# Side-chain replacements in a minibinder against ribose-5-phosphate isomerase B

Target, ribose-5-phosphate isomerase B: MKIYIGTDHAGFELKEELKSFLESLGCKVKDMGAYEFDETDDYPDFIWPVVKSVAEDISRGLDTRGIVIGGSGQGEAIVANKVRGIRAAVVYDEYSAKMSREHNDANIISLGNRTLTIDKAKALVKIWLETPFSNEERHKRRIEKIKKLENDNL

Starting minibinder: SLRAADRNSPEYERDVAAFREINRLKRAGDYEGARRLLLELLAISRIRAFVPSAEHMLARVEAAIRAQQ

Predicted complex (target, then binder):
Amino acid sequence: MKIYIGTDHAGFELKEELKSFLESLGCKVKDMGAYEFDETDDYPDFIWPVVKSVAEDISRGLDTRGIVIGGSGQGEAIVANKVRGIRAAVVYDEYSAKMSREHNDANIISLGNRTLTIDKAKALVKIWLETPFSNEERHKRRIEKIKKLENDNL
Amino acid sequence: SLRAADRNSPEYERDVAAFREINRLKRAGDYEGARRLLLELLAISRIRAFVPSAEHMLARVEAAIRAQQ
């Protein structure tokens, strides 16, 4: 599985730790920055390239996901959900990680470096990678309604 | 050996303050000043996430200095 990953300065250390972890799990990691620590950077500059790359790969049928990181992960999820075909979820505990997949087929997760220890973040990423979409009809129907809203408004 | 970042440690705050000044010098075009601070940071930092960033910045700053000569 290919994983695009990105952050501004706020998630800088967590991004580096997750890269090594994902590689140890056999993932192909594509680091979209930031590459240099700079407190004055702006998260959309680094999050947008991750999200666009995931959306493009998915549109071609590739097995690709993304991880975006910030202080709380809120703004990063907002940016991610502006892109057609993306379902980005903020993940902060085991339940949110599991439901991001089982019910919502999330192709991007957003993590908060200020709210998660490195070890907790690794555990949540593993749950997200290993939890399949349930394929229950009610969840498929709701996702199709989201796609229609995207098509009508993006 | 390098270690994981601890956002509450004095070492983390020291390194962040160093990056702040390095970035200020780079934006001001003072690449020799930035180089000097990057070398000082690399001599003392043990933070796994920051050392590769400082190395990357140093290489780019040194290239910028060479381009001026």

All structures and outcomes here come from computer predictions of the binding interface, not from measurements.

Mutant 1. S1Q changes the binder's first residue and P52K a proline in its third helix, neither of which has a steady target contact. The modelled interaction gets stronger, and this mutant becomes the current lead. K52 forms a salt bridge with target E16, while Q1 stays free and binder F50 loses touch with target F12. The new charge pair is the likeliest source of the gain, although neither replacement is tested alone.

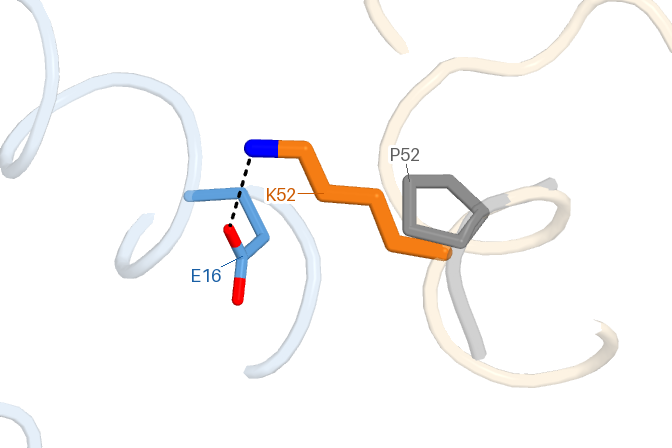
P52K is shown with target E16, with the old side chain in gray, the new one in orange and the target in blue. The close-ups each come from a single predicted structure, whose polar contacts are dashed; the discussion ignores those that don't recur across predictions.

Mutant 2. A4R replaces a loop alanine that rests against target E17, and R46E reverses a loop charge with no steady partner. The pair is computed to be unfavorable and is dropped. R4 lies against target I118, E46 finds no partner, and binder A5, R7 and Y12 all lose contact with target E13. The arginine may displace the loop, or the added acid may suit this acidic surface poorly.

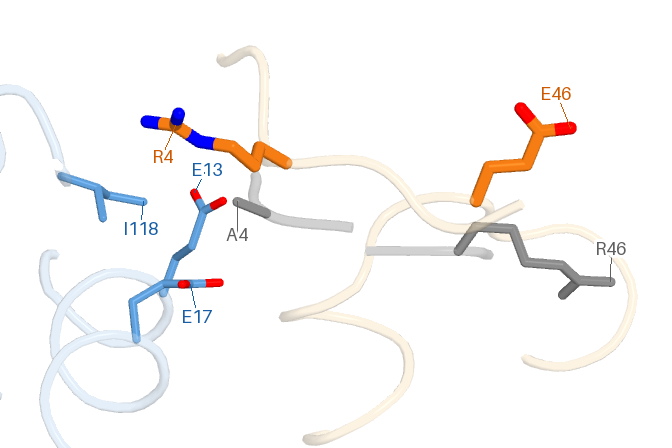
A4R and R46E are shown with target E13, E17 and I118.

Mutant 3. Both replacements fall in the third helix: A49V, where alanine sits against target F12, E13 and E16, and H56R, where histidine touches target Y35 and E36 and hydrogen-bonds to the latter. The modelled interaction weakens, so the current lead stands. V49 keeps the same neighbors, but R56 trades the histidine's contacts for a hydrogen bond to the target's Y35 backbone. Losing the hold on E36 may outweigh a salt bridge gained between binder R27 and target D38.

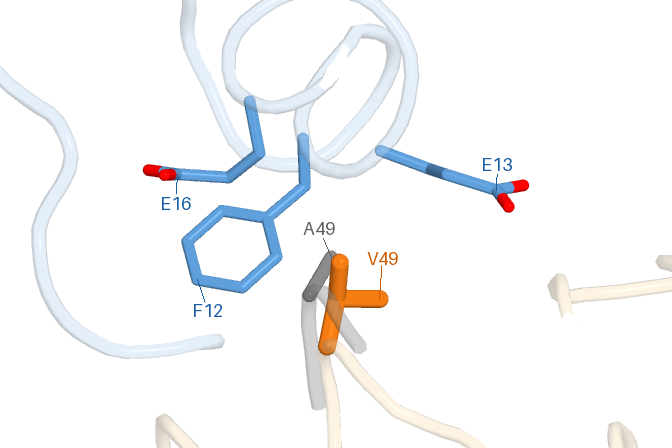
A49V is shown with target F12, E13 and E16.

Mutant 4. R7H removes a loop arginine that pairs with target E13 but lies near the like charge of target R114. S53R replaces a third-helix serine that touches target F12 and hydrogen-bonds to the backbone of target F37. The result is computed to be strongly unfavorable and is discarded. The binder cannot be placed reliably, so no new contacts can be read. Arginine may be too large for the serine's site, though R7H could also contribute.

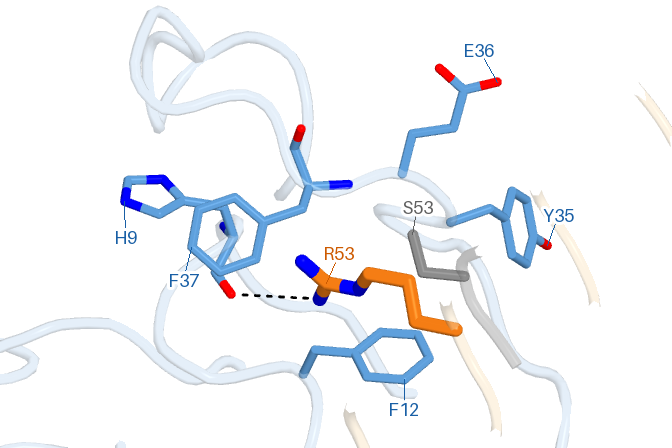
S53R is shown with target H9, F12, Y35, E36 and F37.

Mutant 5. R48Y and K52E replace third-helix residues that form salt bridges with target E17 and E16, respectively. The modelled interaction is weaker than the current lead's, and neither is kept. Y48 leans against target E16, and E52 has no steady contact. These target glutamates probably need positive partners, which neither a tyrosine nor another acid can supply.

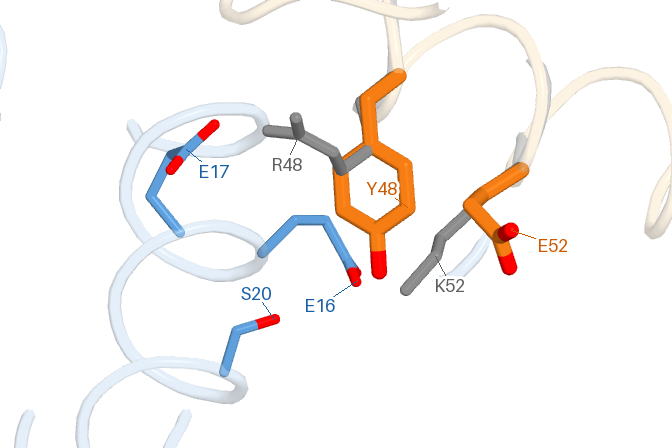
R48Y and K52E are shown with target E16, E17 and S20.

Mutant 6. A4G removes the methyl group touching target E17, and F19M replaces a first-helix ring lying against target F37. Together they are computed to be unfavorable and are set aside. G4 makes a backbone hydrogen bond to E17, and M19 still meets F37. Binder R7 gains contact with target N113, and binder S53 and R60 with target E36, but the salt bridges from binder R7 and K52 to target E13 and E16 disappear. Those losses, a looser loop or the missing ring could each be responsible.

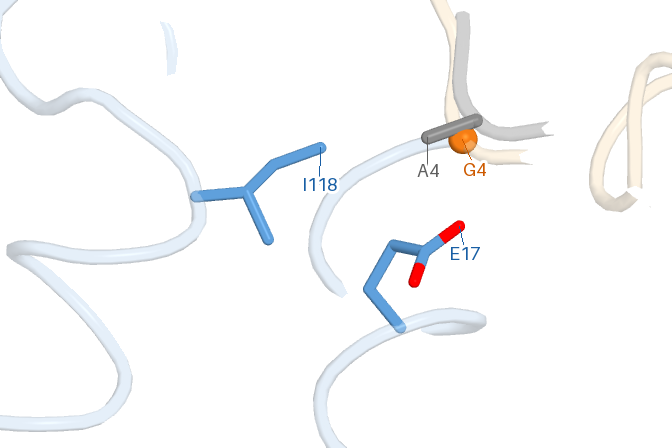
A4G is shown with target E17 and I118.

Mutant 7. R27S shortens a first-helix arginine that only grazes target D38 and T40 in the current lead. The modelled interaction is essentially unchanged, and the arginine stays. S27 makes no steady contact, which suggests that this position contributes little, even though the arginine pairs with D38 in some models.

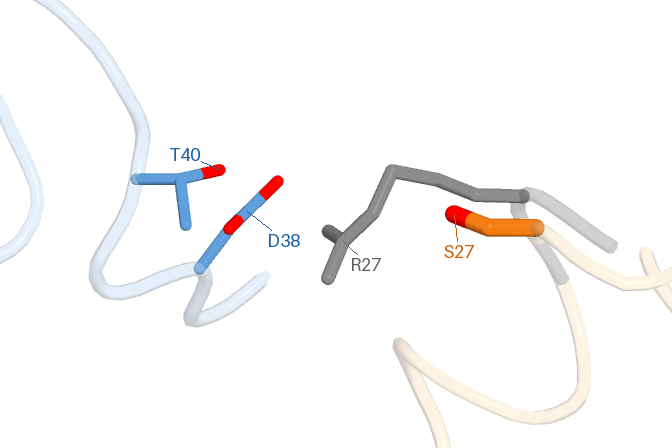
R27S is shown with target D38 and T40.

Mutant 8. A4L enlarges the loop alanine beside target E17, and I44V trims a second-helix residue with no steady target contact. The combination is computed to be favorable and becomes the current lead. L4 spans target E13, E17 and I118, while V44 stays off the target. Binder A5 now meets E13 through a backbone hydrogen bond instead of by packing, and binder R7 and Y12 let go of it. Leucine plausibly compensates by covering the isoleucine and the glutamates' nonpolar stems, though I44V may share the credit.

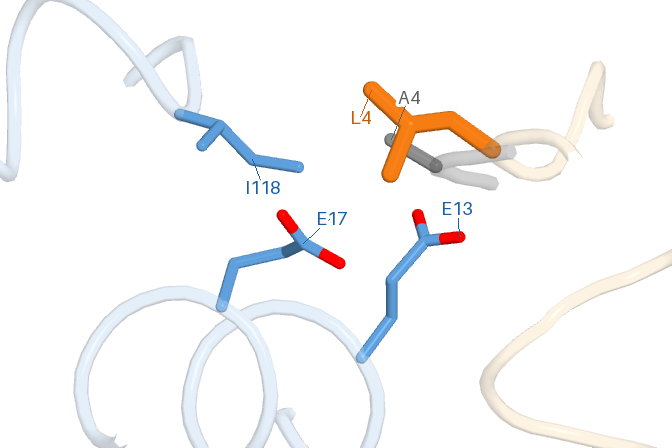
A4L is shown with target E13, E17 and I118.

Mutant 9. A49V enlarges the alanine against target F12 and E13. S53A removes the hydroxyl from the serine that touches target F12 and bonds to the target's F37 backbone. A weaker modelled interaction leaves the current lead in place. V49 also reaches target E16, A53 touches target F12 and E36, and binder R7 hydrogen-bonds to target N113. The serine's hydrogen bond is gone, however, and that loss or crowding by valine may account for the decline.

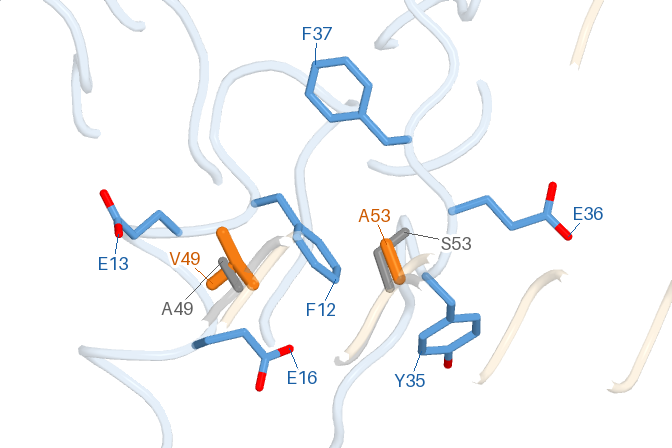
S53A and A49V are shown with target F12, E13, E16, Y35, E36 and F37.

Mutant 10. A5L alters the loop residue whose backbone bonds to target E13, and H56K replaces the histidine resting on target Y35 and E36. The modelled interaction gets much weaker, and both are dropped. L5 preserves the backbone bond. K56 loses the histidine's contacts and lies near target K19, while binder K52 is no longer close to that lysine. Lost packing and charge repulsion at binder position 56 seem the likeliest causes.

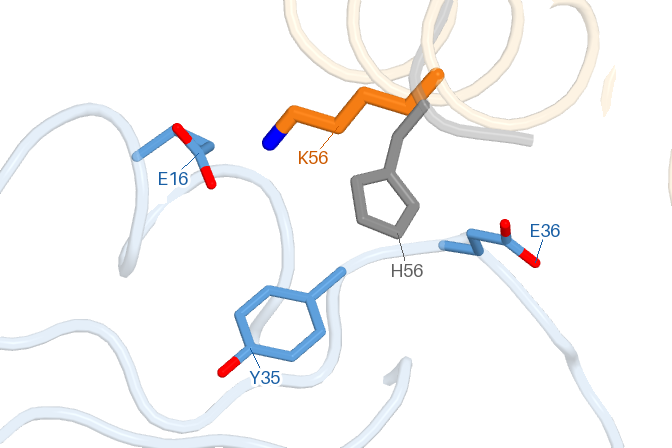
H56K is shown with target E16, Y35 and E36.

Mutant 11. L4R replaces the leucine covering target E13, E17 and I118, and A49V again enlarges the alanine next to target F12 and E13. This mutant is computed to be unfavorable and is not kept. R4 forms a salt bridge with E17 but gives up the leucine's packing and approaches the positive target K122. V49 adds contact with target E16, and binder R7 bonds to target N113. The salt bridge may be a poor trade for nonpolar coverage, though valine could also be costly.

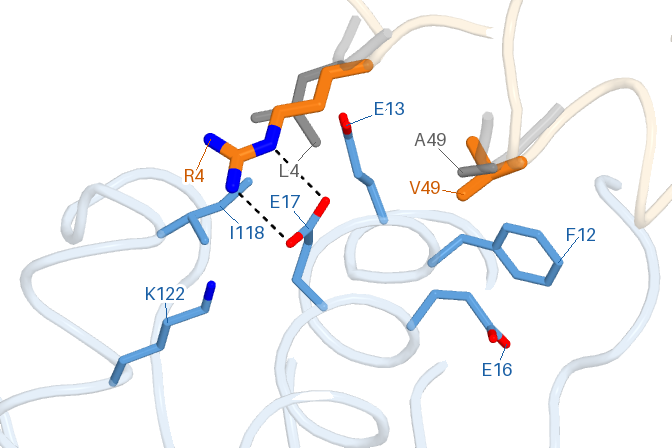
L4R and A49V are shown with target F12, E13, E16, E17, I118 and K122.

Mutant 12. R20M, made alone, replaces the first-helix arginine that forms a salt bridge with target E39. The modelled interaction weakens sharply, so R20 is retained. M20 still touches E39 but cannot pair with its charge, and binder N23 slips away from target D38. A long side chain alone appears insufficient here, and the positive charge is probably what matters.

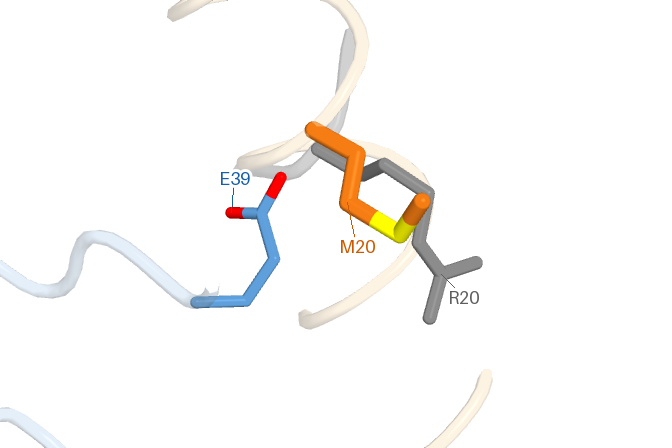
R20M is shown with target E39.

Mutant 13. L4N puts a polar residue in place of the leucine on target E13, E17 and I118, while K26H replaces a first-helix lysine paired with target E36. The two are computed to be unfavorable, and the current lead is unchanged. N4 touches only I118, and H26 has no steady partner. Binder A5 loses its bond to target E13, and binder N23 its contact with target D38. Reduced packing and the missing salt bridge may both count.

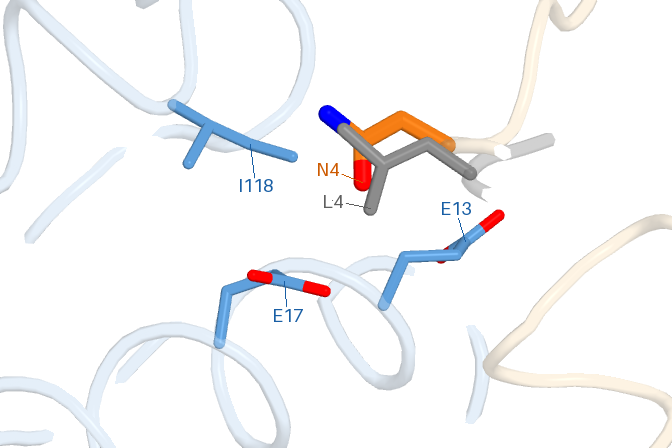
L4N is shown with target E13, E17 and I118.

Mutant 14. L4F and A49I add nonpolar bulk where the binder's leucine meets target E13, E17 and I118 and its alanine meets target F12 and E13. The modelled interaction gets weaker, and both are left behind. Each new side chain keeps its predecessor's neighbors, and binder S53 gains contact with target E36. The contacts do not explain the decline, though one or both residues may be too bulky.

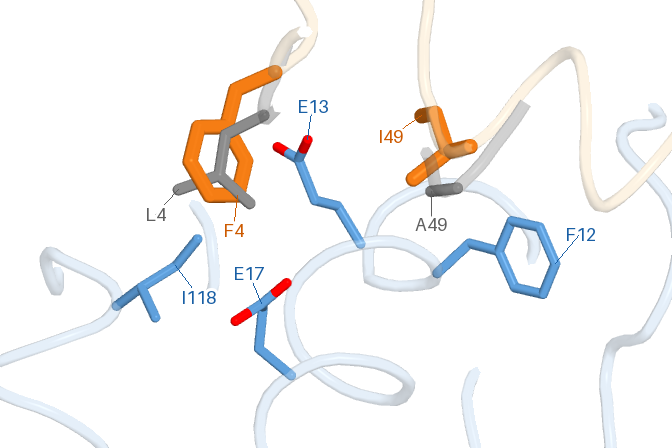
L4F and A49I are shown with target F12, E13, E17 and I118.

Mutant 15. F19Y adds a hydroxyl to the first-helix ring that lies against target F37. This single replacement is computed to be favorable, giving a new current lead. Y19 keeps the contact with F37, and binder S53 now also touches target E36. No hydrogen bond from the new hydroxyl to the target appears, so the reason is uncertain, but the ring may settle the helices into a better fit.

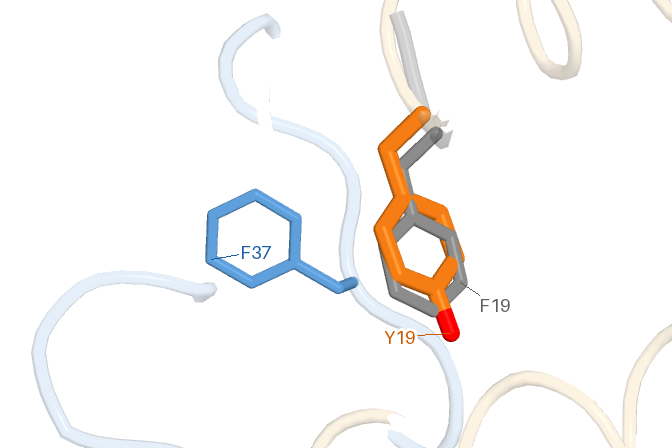
F19Y is shown with target F37.

Mutant 16. R3K and S45T are conservative replacements at loop positions without steady target contacts. The modelled interaction stays about the same, and neither is carried forward. K3 and T45 also remain clear of the target, as fits a neutral result.

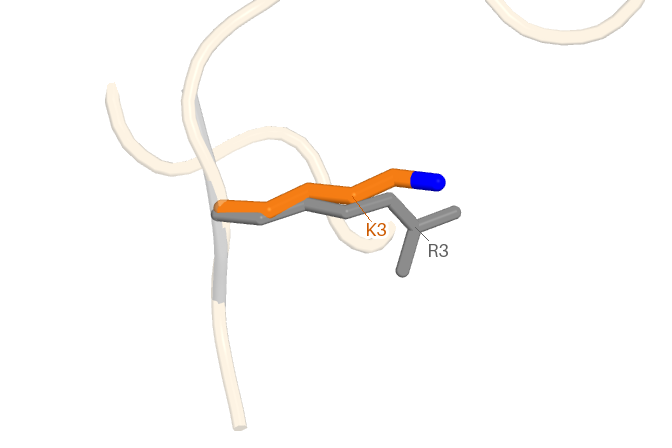
R3K is shown, with no target residue close enough to be drawn.

Mutant 17. Y19N removes the ring against target F37, and R48Q neutralizes the arginine paired with target E17. The modelled interaction becomes far weaker, and the current lead holds. N19 hydrogen-bonds to the F37 backbone and Q48 to E17, while binder K52 and S53 gain contact with target F12 and F37, respectively. Binder V16 loses target F37 and E39, and binder N23 loses target D38. The new hydrogen bonds seem unable to replace aromatic packing and a salt bridge.

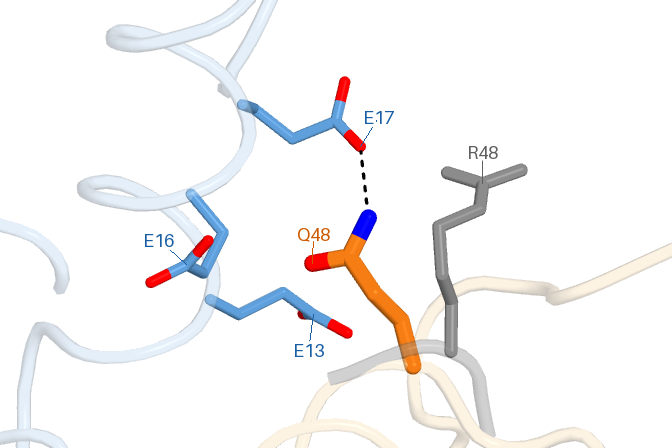
R48Q is shown with target E13, E16 and E17.

Mutant 18. R20Y and R48H replace the arginines paired with target E39 and E17, respectively. The outcome is computed to be highly unfavorable, and neither is adopted. Y20 rests on E39 with no charge to offer, and H48 only brushes E17. Binder V16 loses target E39, while at target E13 binder Y12 regains contact, L4 withdraws and A5 exchanges its hydrogen bond for packing. The lost salt bridges are the probable cause, in keeping with R20M.

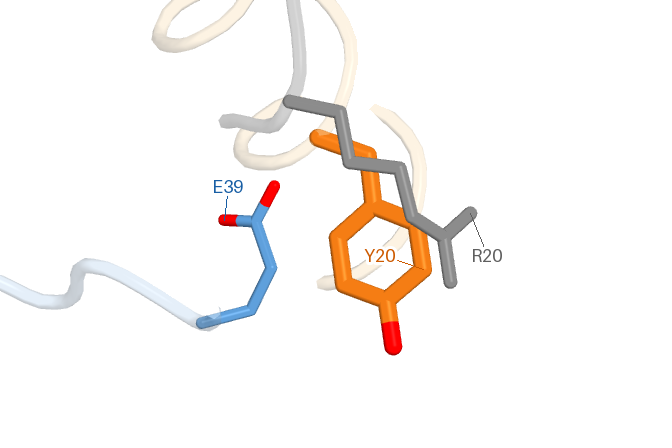
R20Y is shown with target E39.

The best design overall is mutant 15, which carries S1Q, A4L, F19Y, I44V and P52K. Its interface is predicted with confidence, and its modelled interaction is much stronger than that of the starting design.

Final minibinder: QLRLADRNSPEYERDVAAYREINRLKRAGDYEGARRLLLELLAVSRIRAFVKSAEHMLARVEAAIRAQQ

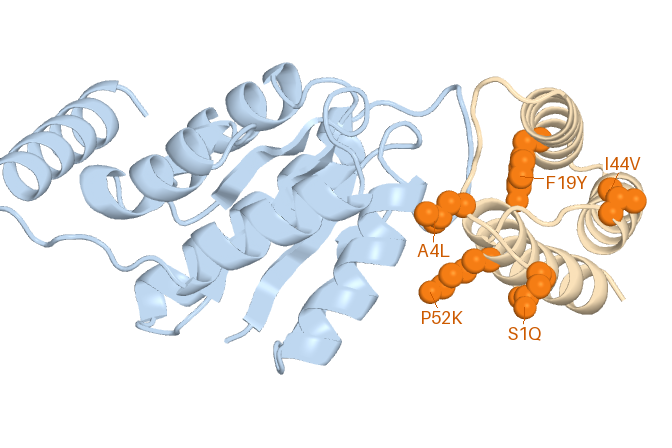
The whole final complex is shown with the target in pale blue, the binder in pale orange and the side chains that differ from the start as orange spheres.

The predictions favor a binder that meets this target's glutamates with long, positive side chains. The clearest case is binder R20 against target E39. Binder R48 with target E17, K52 with target E16 and K26 with target E36 are supported by paired replacements only. Binder R60 also pairs with target E36 but is never varied, while binder R27 appears dispensable.

The modelled nonpolar contacts favor particular sizes and shapes: leucine at binder position 4, across target E13, E17 and I118, and an aromatic ring at binder position 19, preferably tyrosine, against target F37. Near target F12, the predictions favor alanine at binder position 49 and serine at 53, where the hydroxyl can reach the target's F37 backbone. Histidine is preferred at binder position 56, against target Y35 and E36.

The predictions argue against neutralizing the main salt bridges, adding bulk at binder positions 49 and 53, or putting arginine or lysine at binder positions 4 and 56, where target K122 and K19 are nearby. Apart from the result for R20M, these cautions rest on combined replacements and are less certain for any single position.